# Fitting a minibinder to head decoration protein, mutation by mutation

A tyrosine stands out at this site on head decoration protein. It sits in a short helical stretch of the target, and our 63-residue starting minibinder meets it with both hydrogen bonds and hydrophobic side chains.

Target sequence: MTSITETNNLGDLLKYEVSNLYSRDQITVAKGQNLKLGTVVGRDQDDLIKIINATATDGTQTAIGVIASDVNAKENTKAVIVTRIAMLADHAVVWPANITEEQKAAAVKQLEGRGIIIRKGV

Starting binder: QNPAYSLRDERSMRANSALVRRGQREFAAQGGDPADRRDFSAWLRRQYPDNPEFHAFIDILFQ

Co-folded model of the target and the binder:
Amino acid sequence: MTSITETNNLGDLLKYEVSNLYSRDQITVAKGQNLKLGTVVGRDQDDLIKIINATATDGTQTAIGVIASDVNAKENTKAVIVTRIAMLADHAVVWPANITEEQKAAAVKQLEGRGIIIRKGV
Amino acid sequence: QNPAYSLRDERSMRANSALVRRGQREFAAQGGDPADRRDFSAWLRRQYPDNPEFHAFIDILFQ
């Protein structure tokens, strides 16, 4: 019979950080968002966190980090993002299904500006 | 020098992080609060006055 398998956890995503005290922020995920751990996120004009949307104009087109836990926001919900100086495993980073390689590259560069490095084979 | 380029280097990231972690213990031992980003970052700069790569690192870390 089928067993429950956990396929994502913070240890699979976050390979290095200086300290959670400095690299992570508590934030508010916008109502209606259903984010898996490792999802690349942006911040809208109301300081609410949403999945990155490269074609948006409300601020969520700019990557500011990744969500550090699964969040099903039935209402505005507090959560934690990794937003500064960290090393992430490429295979555990979660992107929107429709993101293009060019849009992903732009988001990766935005994350690098925060000292967030995405590495393969870690 | 190119501090942004150095911050993309895993070796540099780990080395600068070690300086912060050592500083956390030392600052706390002096009665400082490492959670006070302003005081701690200022203290760190005083410990390493001639290290511009580290200064760029803590600018990002405490922004």

That tyrosine is Y22. The binder also covers the target's Y16, V18 and I85, and reaches its acidic E112. Every structure and binding outcome here is a computational estimate, and none has been measured. Each step mutates the running best, initially the starting binder, and only a predicted gain is carried forward.

## Step 1: R8L, E10V and R21F

Three charged binder residues turn hydrophobic. R8, in a loop, forms a salt bridge with target E112 and a backbone hydrogen bond to R119. On helix 1, E10 rests against target M87, while R21 hydrogen-bonds to the backbone of target E17 and V18.

The modelled interface deteriorates, and the variant cannot be placed reliably. Lost polar contacts are a plausible cause, though no single mutation can be blamed.

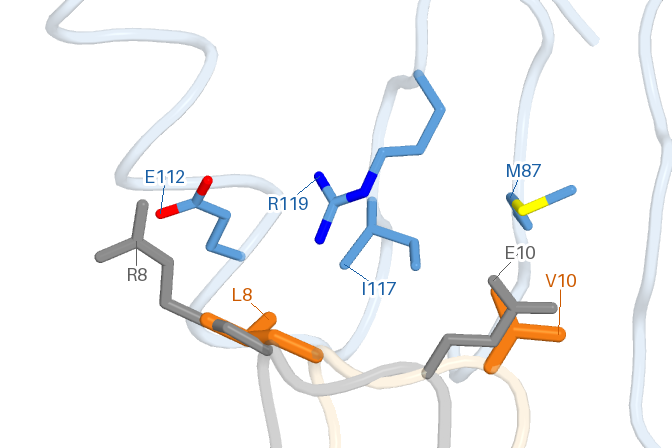
R8L and E10V near target M87, E112 and R119, with old side chains gray, new ones orange and target residues blue. Here and below, any dashes link polar atoms that lie close in one sampled model; the text counts only contacts that most of the models share.

## Step 2: I60Q

Glutamine replaces I60, a helix 3 residue that lies against target I85 and R114.

This is expected to hurt. The new contacts are uncertain, but a polar amide is probably a poor partner for an isoleucine and the hydrocarbon stem of an arginine.

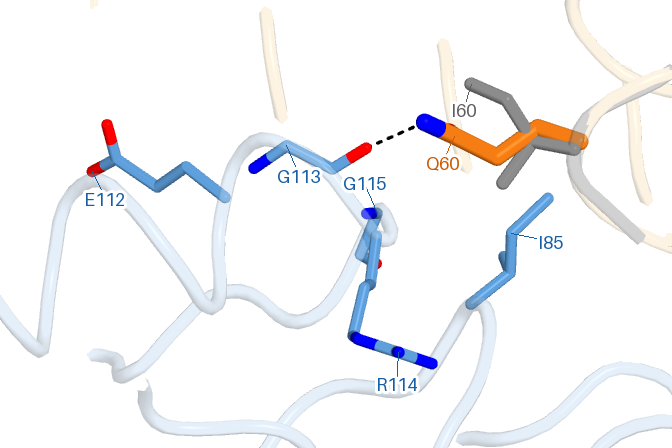
I60Q beside target I85 and the stretch from E112 to G115.

## Step 3: R21F

This time R21F comes alone, replacing the binder arginine that bonds to the target backbone at E17 and V18.

The result is a predicted loss, with no dependable binding geometry. Arginine can donate hydrogen bonds to backbone carbonyls and a phenyl ring cannot, which likely explains the difference.

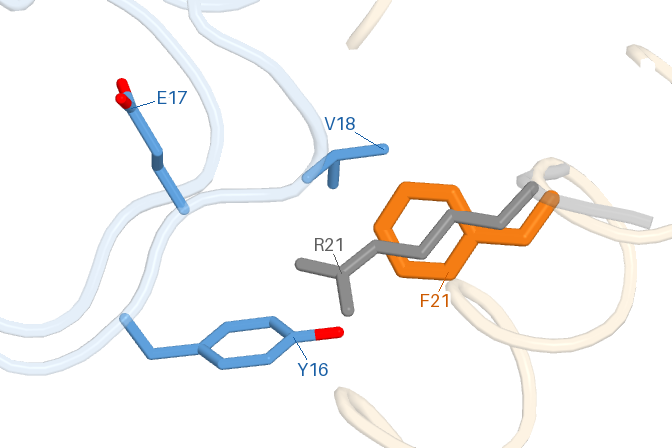
R21F with target Y16, E17 and V18.

## Step 4: F57L

On binder helix 3, F57 touches target V18 and I85. Leucine keeps the position hydrophobic but makes it smaller.

The modelled interaction gets weaker. Where the leucine would sit is unclear, but spanning these two target residues may take the reach and flat face of a ring.

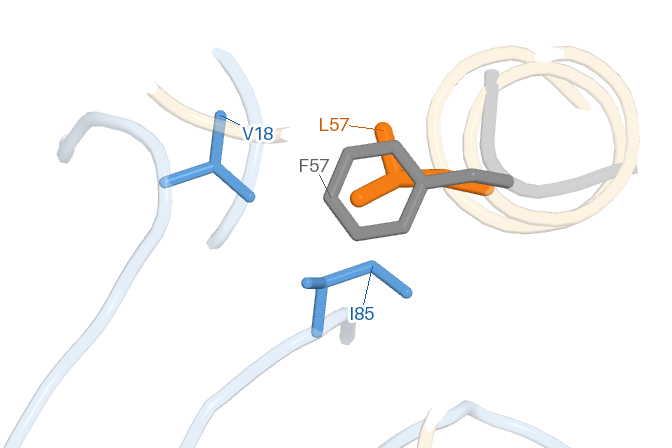
F57L next to target V18 and I85.

## Step 5: R8Y, Q24N and F40A

Binder R8 pairs with target E112. Q24 on helix 1 and F40 on helix 2 both lean on target Y22, and Q24 also hydrogen-bonds to it.

Together, the mutations bring a predicted loss and leave the binder's placement in doubt. Tyrosine lacks the positive charge, asparagine has less reach and alanine has no ring, so any of them could contribute.

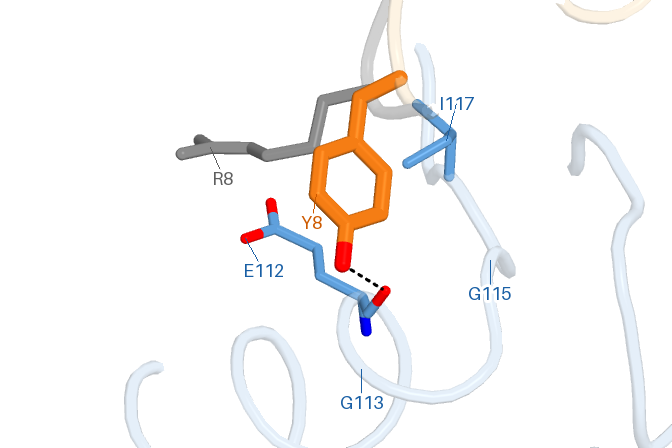
R8Y near target E112, G113, G115 and I117.

## Step 6: R21E, P34S and L61F

All three binder positions take part in hydrogen bonds involving backbone atoms: R21 with target E17 and V18, loop residue P34 with Y22, and L61 with R84. From helix 3, L61 also nestles among target V18, Y22 and I85.

The modelled interface deteriorates sharply, and no trustworthy arrangement emerges. A reversed charge, a looser loop and added bulk may compound one another.

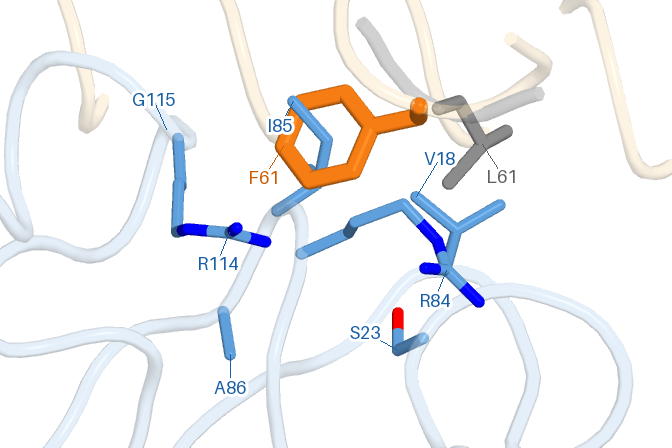
L61F, with the variant overlaid on the earlier design's pose, near target V18, R84, I85 and R114.

## Step 7: R37V

R37 on binder helix 2 holds its positive charge close to another, target R84. Valine removes that pairing.

The modelled interface is essentially unchanged, so the running best keeps R37. V37 touches target Y22, and binder R21 gains a contact with V18, but neither brings a clear benefit. Perhaps the repulsion is mild because both arginines can flex.

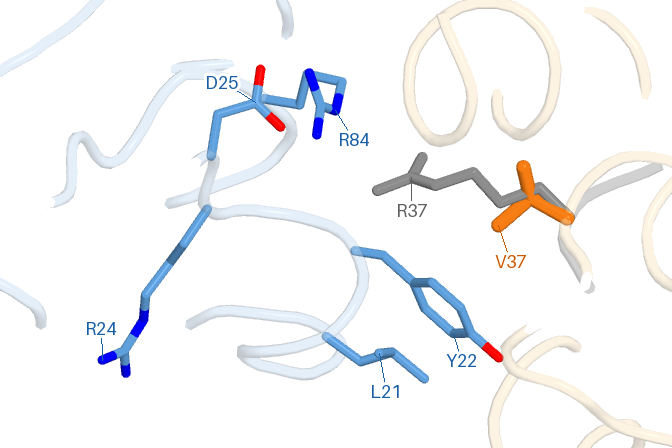
R37V with target L21, Y22, D25 and R84.

## Step 8: R21E

Glutamate alone now replaces binder R21, the hydrogen-bond donor to the backbone of target E17 and V18.

A predicted loss follows, without a reliable picture of the complex. Glutamate cannot donate those bonds, and its charge may also be unwelcome beside target E17.

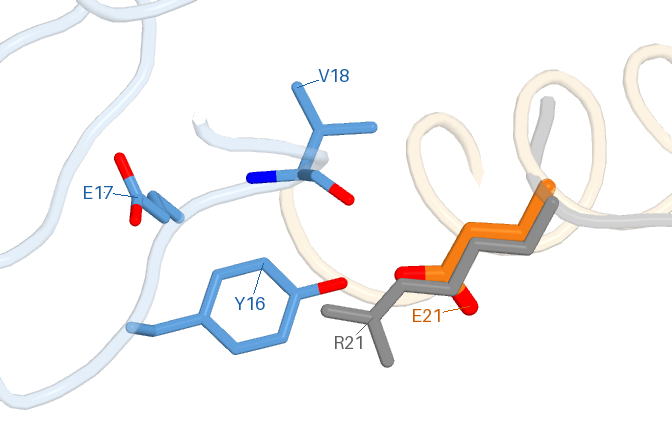
R21E beside target Y16, E17 and V18.

## Step 9: M13Y, R21E and Q24R

These mutations run along binder helix 1. M13 fits against target Y16, I85, A86 and I117, R21 bonds to the E17 and V18 backbone, and Q24 bonds to Y22.

The combination is expected to hurt, and its contacts are unresolved. R21E is unfavorable by itself, so we learn little about the other two.

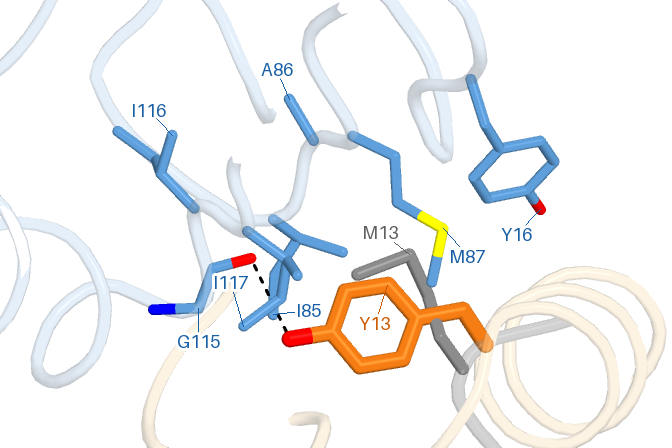
M13Y among target Y16, I85, A86, M87 and I117.

## Step 10: M13N

Asparagine takes the place of binder M13, which reaches into the hydrophobic patch of target Y16, I85, A86 and I117.

The modelled interaction weakens, with no clear placement for the binder. A short, polar side chain probably cannot fill the space that flexible methionine occupies.

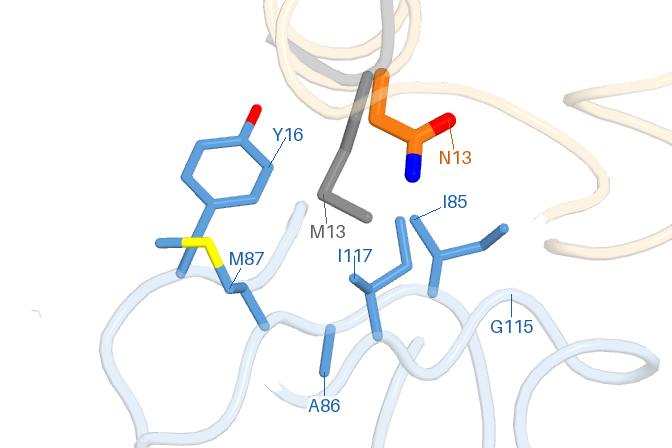
M13N facing target Y16, I85, A86 and I117.

## Step 11: R21A

Alanine trims binder R21 to a methyl group, removing the atoms that bond to the target backbone at E17 and V18.

This too is a predicted loss, and the geometry is uncertain. With aromatic, acidic and small replacements all falling short, the simplest inference is that arginine's own interactions matter.

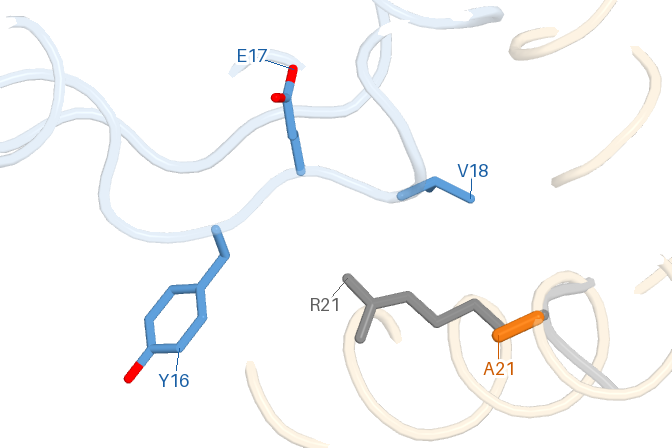
R21A near target Y16, E17 and V18.

## Step 12: R8E, P34R and L61S

In the running best, R8 forms the salt bridge to target E112, P34 makes a backbone hydrogen bond to Y22, and L61 contacts V18, Y22 and I85.

The modelled interface deteriorates, leaving no firm view of the new contacts. Repulsion between binder E8 and target E112 is one candidate cause and the missing leucine another, but neither is separated from P34R.

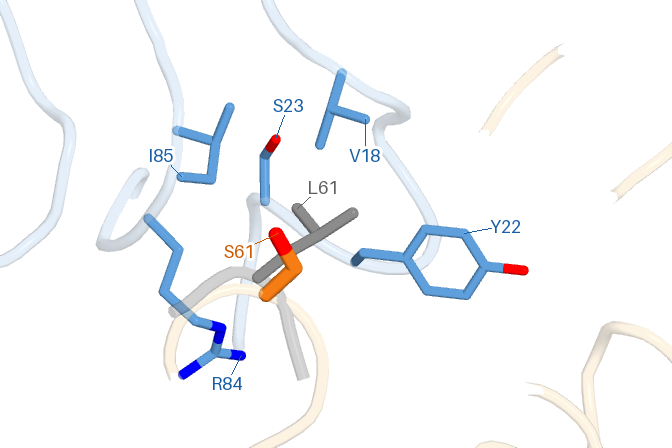
L61S with target V18, Y22, R84 and I85.

## Step 13: S17I

Binder S17, on helix 1, hydrogen-bonds to target Y16 and sits against both Y16 and V18. Isoleucine is larger and has no hydroxyl.

The swap is expected to hurt. No reliable structure shows why, but a bulky, branched side chain may crowd the place where the helix passes the target loop.

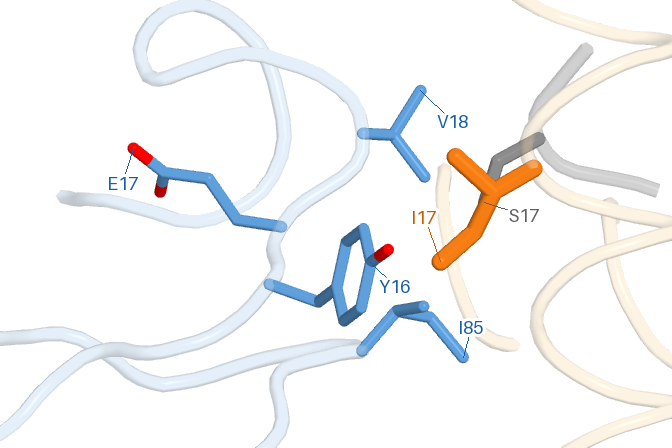
S17I beside target Y16, E17, V18 and I85.

## Step 14: L61F

Now L61F comes alone. The binder's leucine lies among target V18, Y22 and I85 and makes a backbone hydrogen bond to R84.

The modelled interaction gets weaker, and the ring's position is uncertain. Both residues are hydrophobic, so the preference is probably one of shape. The predicted loss is smaller than in step 6, suggesting that the accompanying mutations add to the cost there.

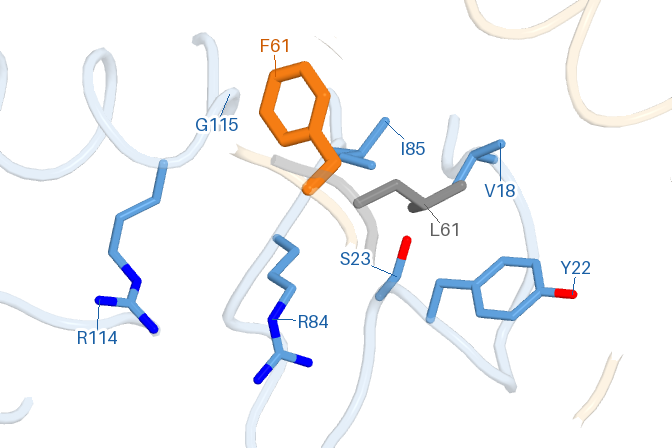
L61F among target V18, Y22, R84, I85 and R114.

## Step 15: R14F

Phenylalanine replaces R14 on binder helix 1, where the arginine rests on target Y16.

The modelled interface improves, and R14F joins the running best. F14 keeps the Y16 contact and also reaches target M87, while binder Q63 gains a backbone hydrogen bond to target R84. A ring likely suits a tyrosine and methionine surface better than a charged group does.

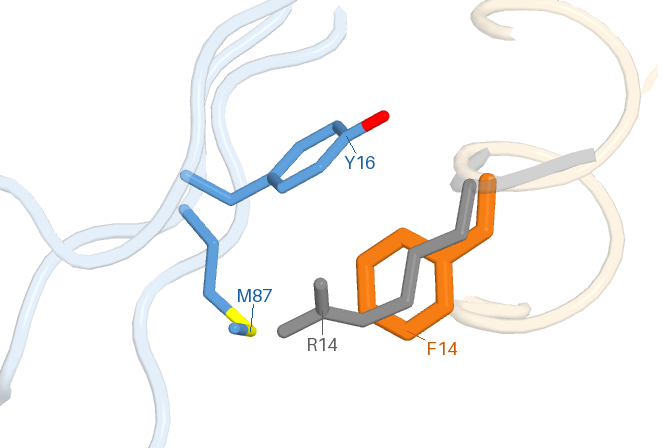
R14F with target Y16 and M87.

## Step 16: L7P, R11A and S17G

Binder L7, in the loop before helix 1, touches target E112 and G113. R11 has no lasting contact with the target, and S17 lies against Y16 and V18, hydrogen-bonding to the former.

The trio gives a predicted gain, and all three are kept. P7 meets target E112 and G115, A11 stays clear of the interface, and G17 only grazes Y16 and V18. Proline may steady the loop, and glycine may leave room where isoleucine would crowd, but the credit cannot be divided. The serine's hydrogen bond appears dispensable in this setting.

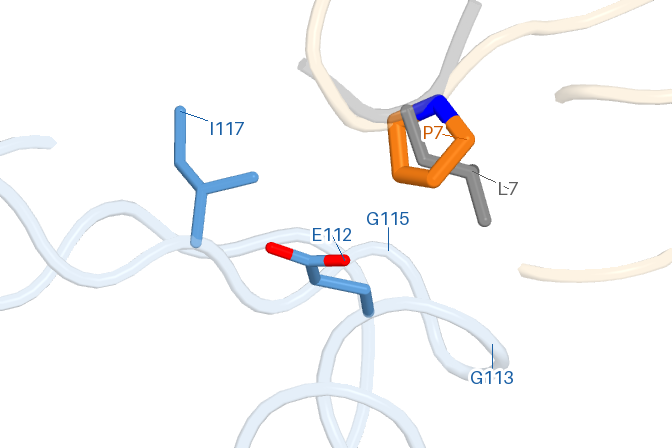
L7P near target E112, G113, G115 and I117.

## Step 17: P7L, F14R and G17S

Three binder positions return to their starting residues. P7 contacts target E112 and G115, F14 covers Y16 and M87, and G17 skims Y16 and V18.

The predicted loss is large, so the running best stands. S17 regains its hydrogen bond to target Y16, but R14 misses M87, L7 merely brushes I85 and I117, and binder E10 loses a contact with target R119. This variant differs from the start only by R11A, so that mutation alone is unlikely to explain the earlier gains.

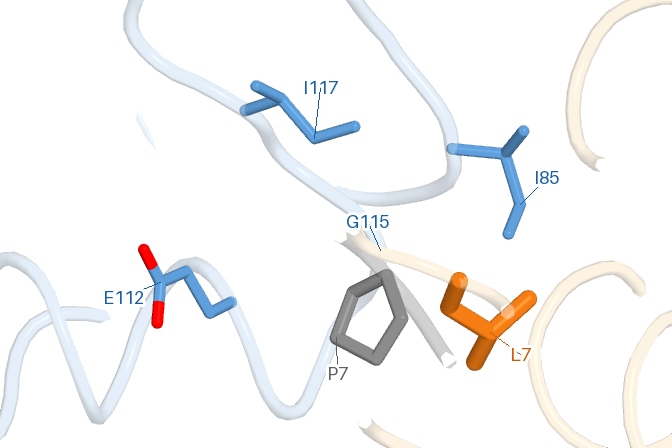
P7L with target I85, E112, G115 and I117.

## Step 18: S12A

Alanine replaces S12, a residue on binder helix 1 with no persistent target contact.

The modelled interaction gets stronger, and S12A is kept. The contacts do not explain it: A12 also stays off the target, while target R119 loses its backbone hydrogen bond with binder R8 and its contact with E10. Alanine favors helices more than serine does, so it may stabilize helix 1.

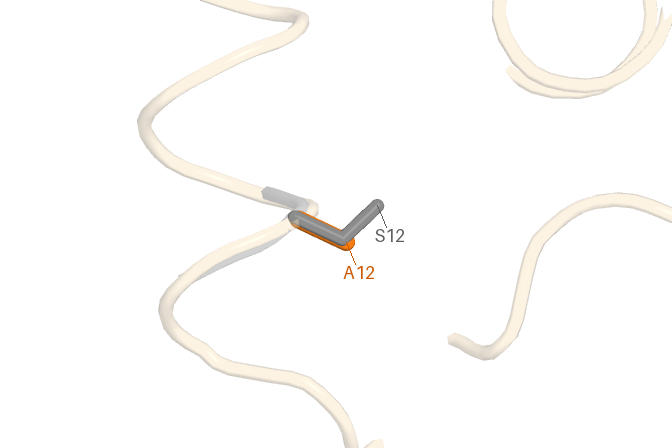
S12A on the binder, with no target residue close enough to draw.

## The final design

The overall best carries L7P, R11A, S12A, R14F and S17G. Its interface is modelled with confidence and represents a large predicted gain over the start.

Final binder: QNPAYSPRDEAAMFANGALVRRGQREFAAQGGDPADRRDFSAWLRRQYPDNPEFHAFIDILFQ

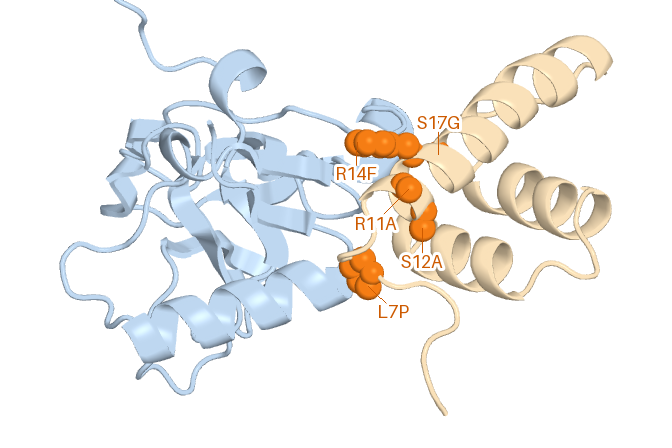
The final complex, with the target pale blue, the binder pale orange and side chains that differ from the start as orange spheres.

## What this target wants from a binder

The predictions favor well-fitted hydrophobic side chains over target Y16, V18, I85 and M87. On the binder, that means methionine at 13, phenylalanine at 14 and 57, isoleucine at 60 and leucine at 61. Polar replacements at 13 or 60 are expected to hurt, as is exchanging leucine and phenylalanine at 57 or 61.

Among the polar contacts, binder R21 has the best support, donating hydrogen bonds to the target backbone at E17 and V18. The final model also keeps binder R8 paired with target E112, and surrounds target Y22 with residues including Q24, P34, F40 and F62. The case for these is less direct, since R8, Q24, P34 and F40 change only in combinations and F62 is never varied. Removing the like charge at binder 37 makes no clear difference.

Finally, the predictions favor alanine at binder 12 and, as a group, proline at 7, alanine at 11 and glycine at 17. They argue for keeping position 17 small, and against giving up the arginine at 21 or disturbing the fit around target V18 and I85.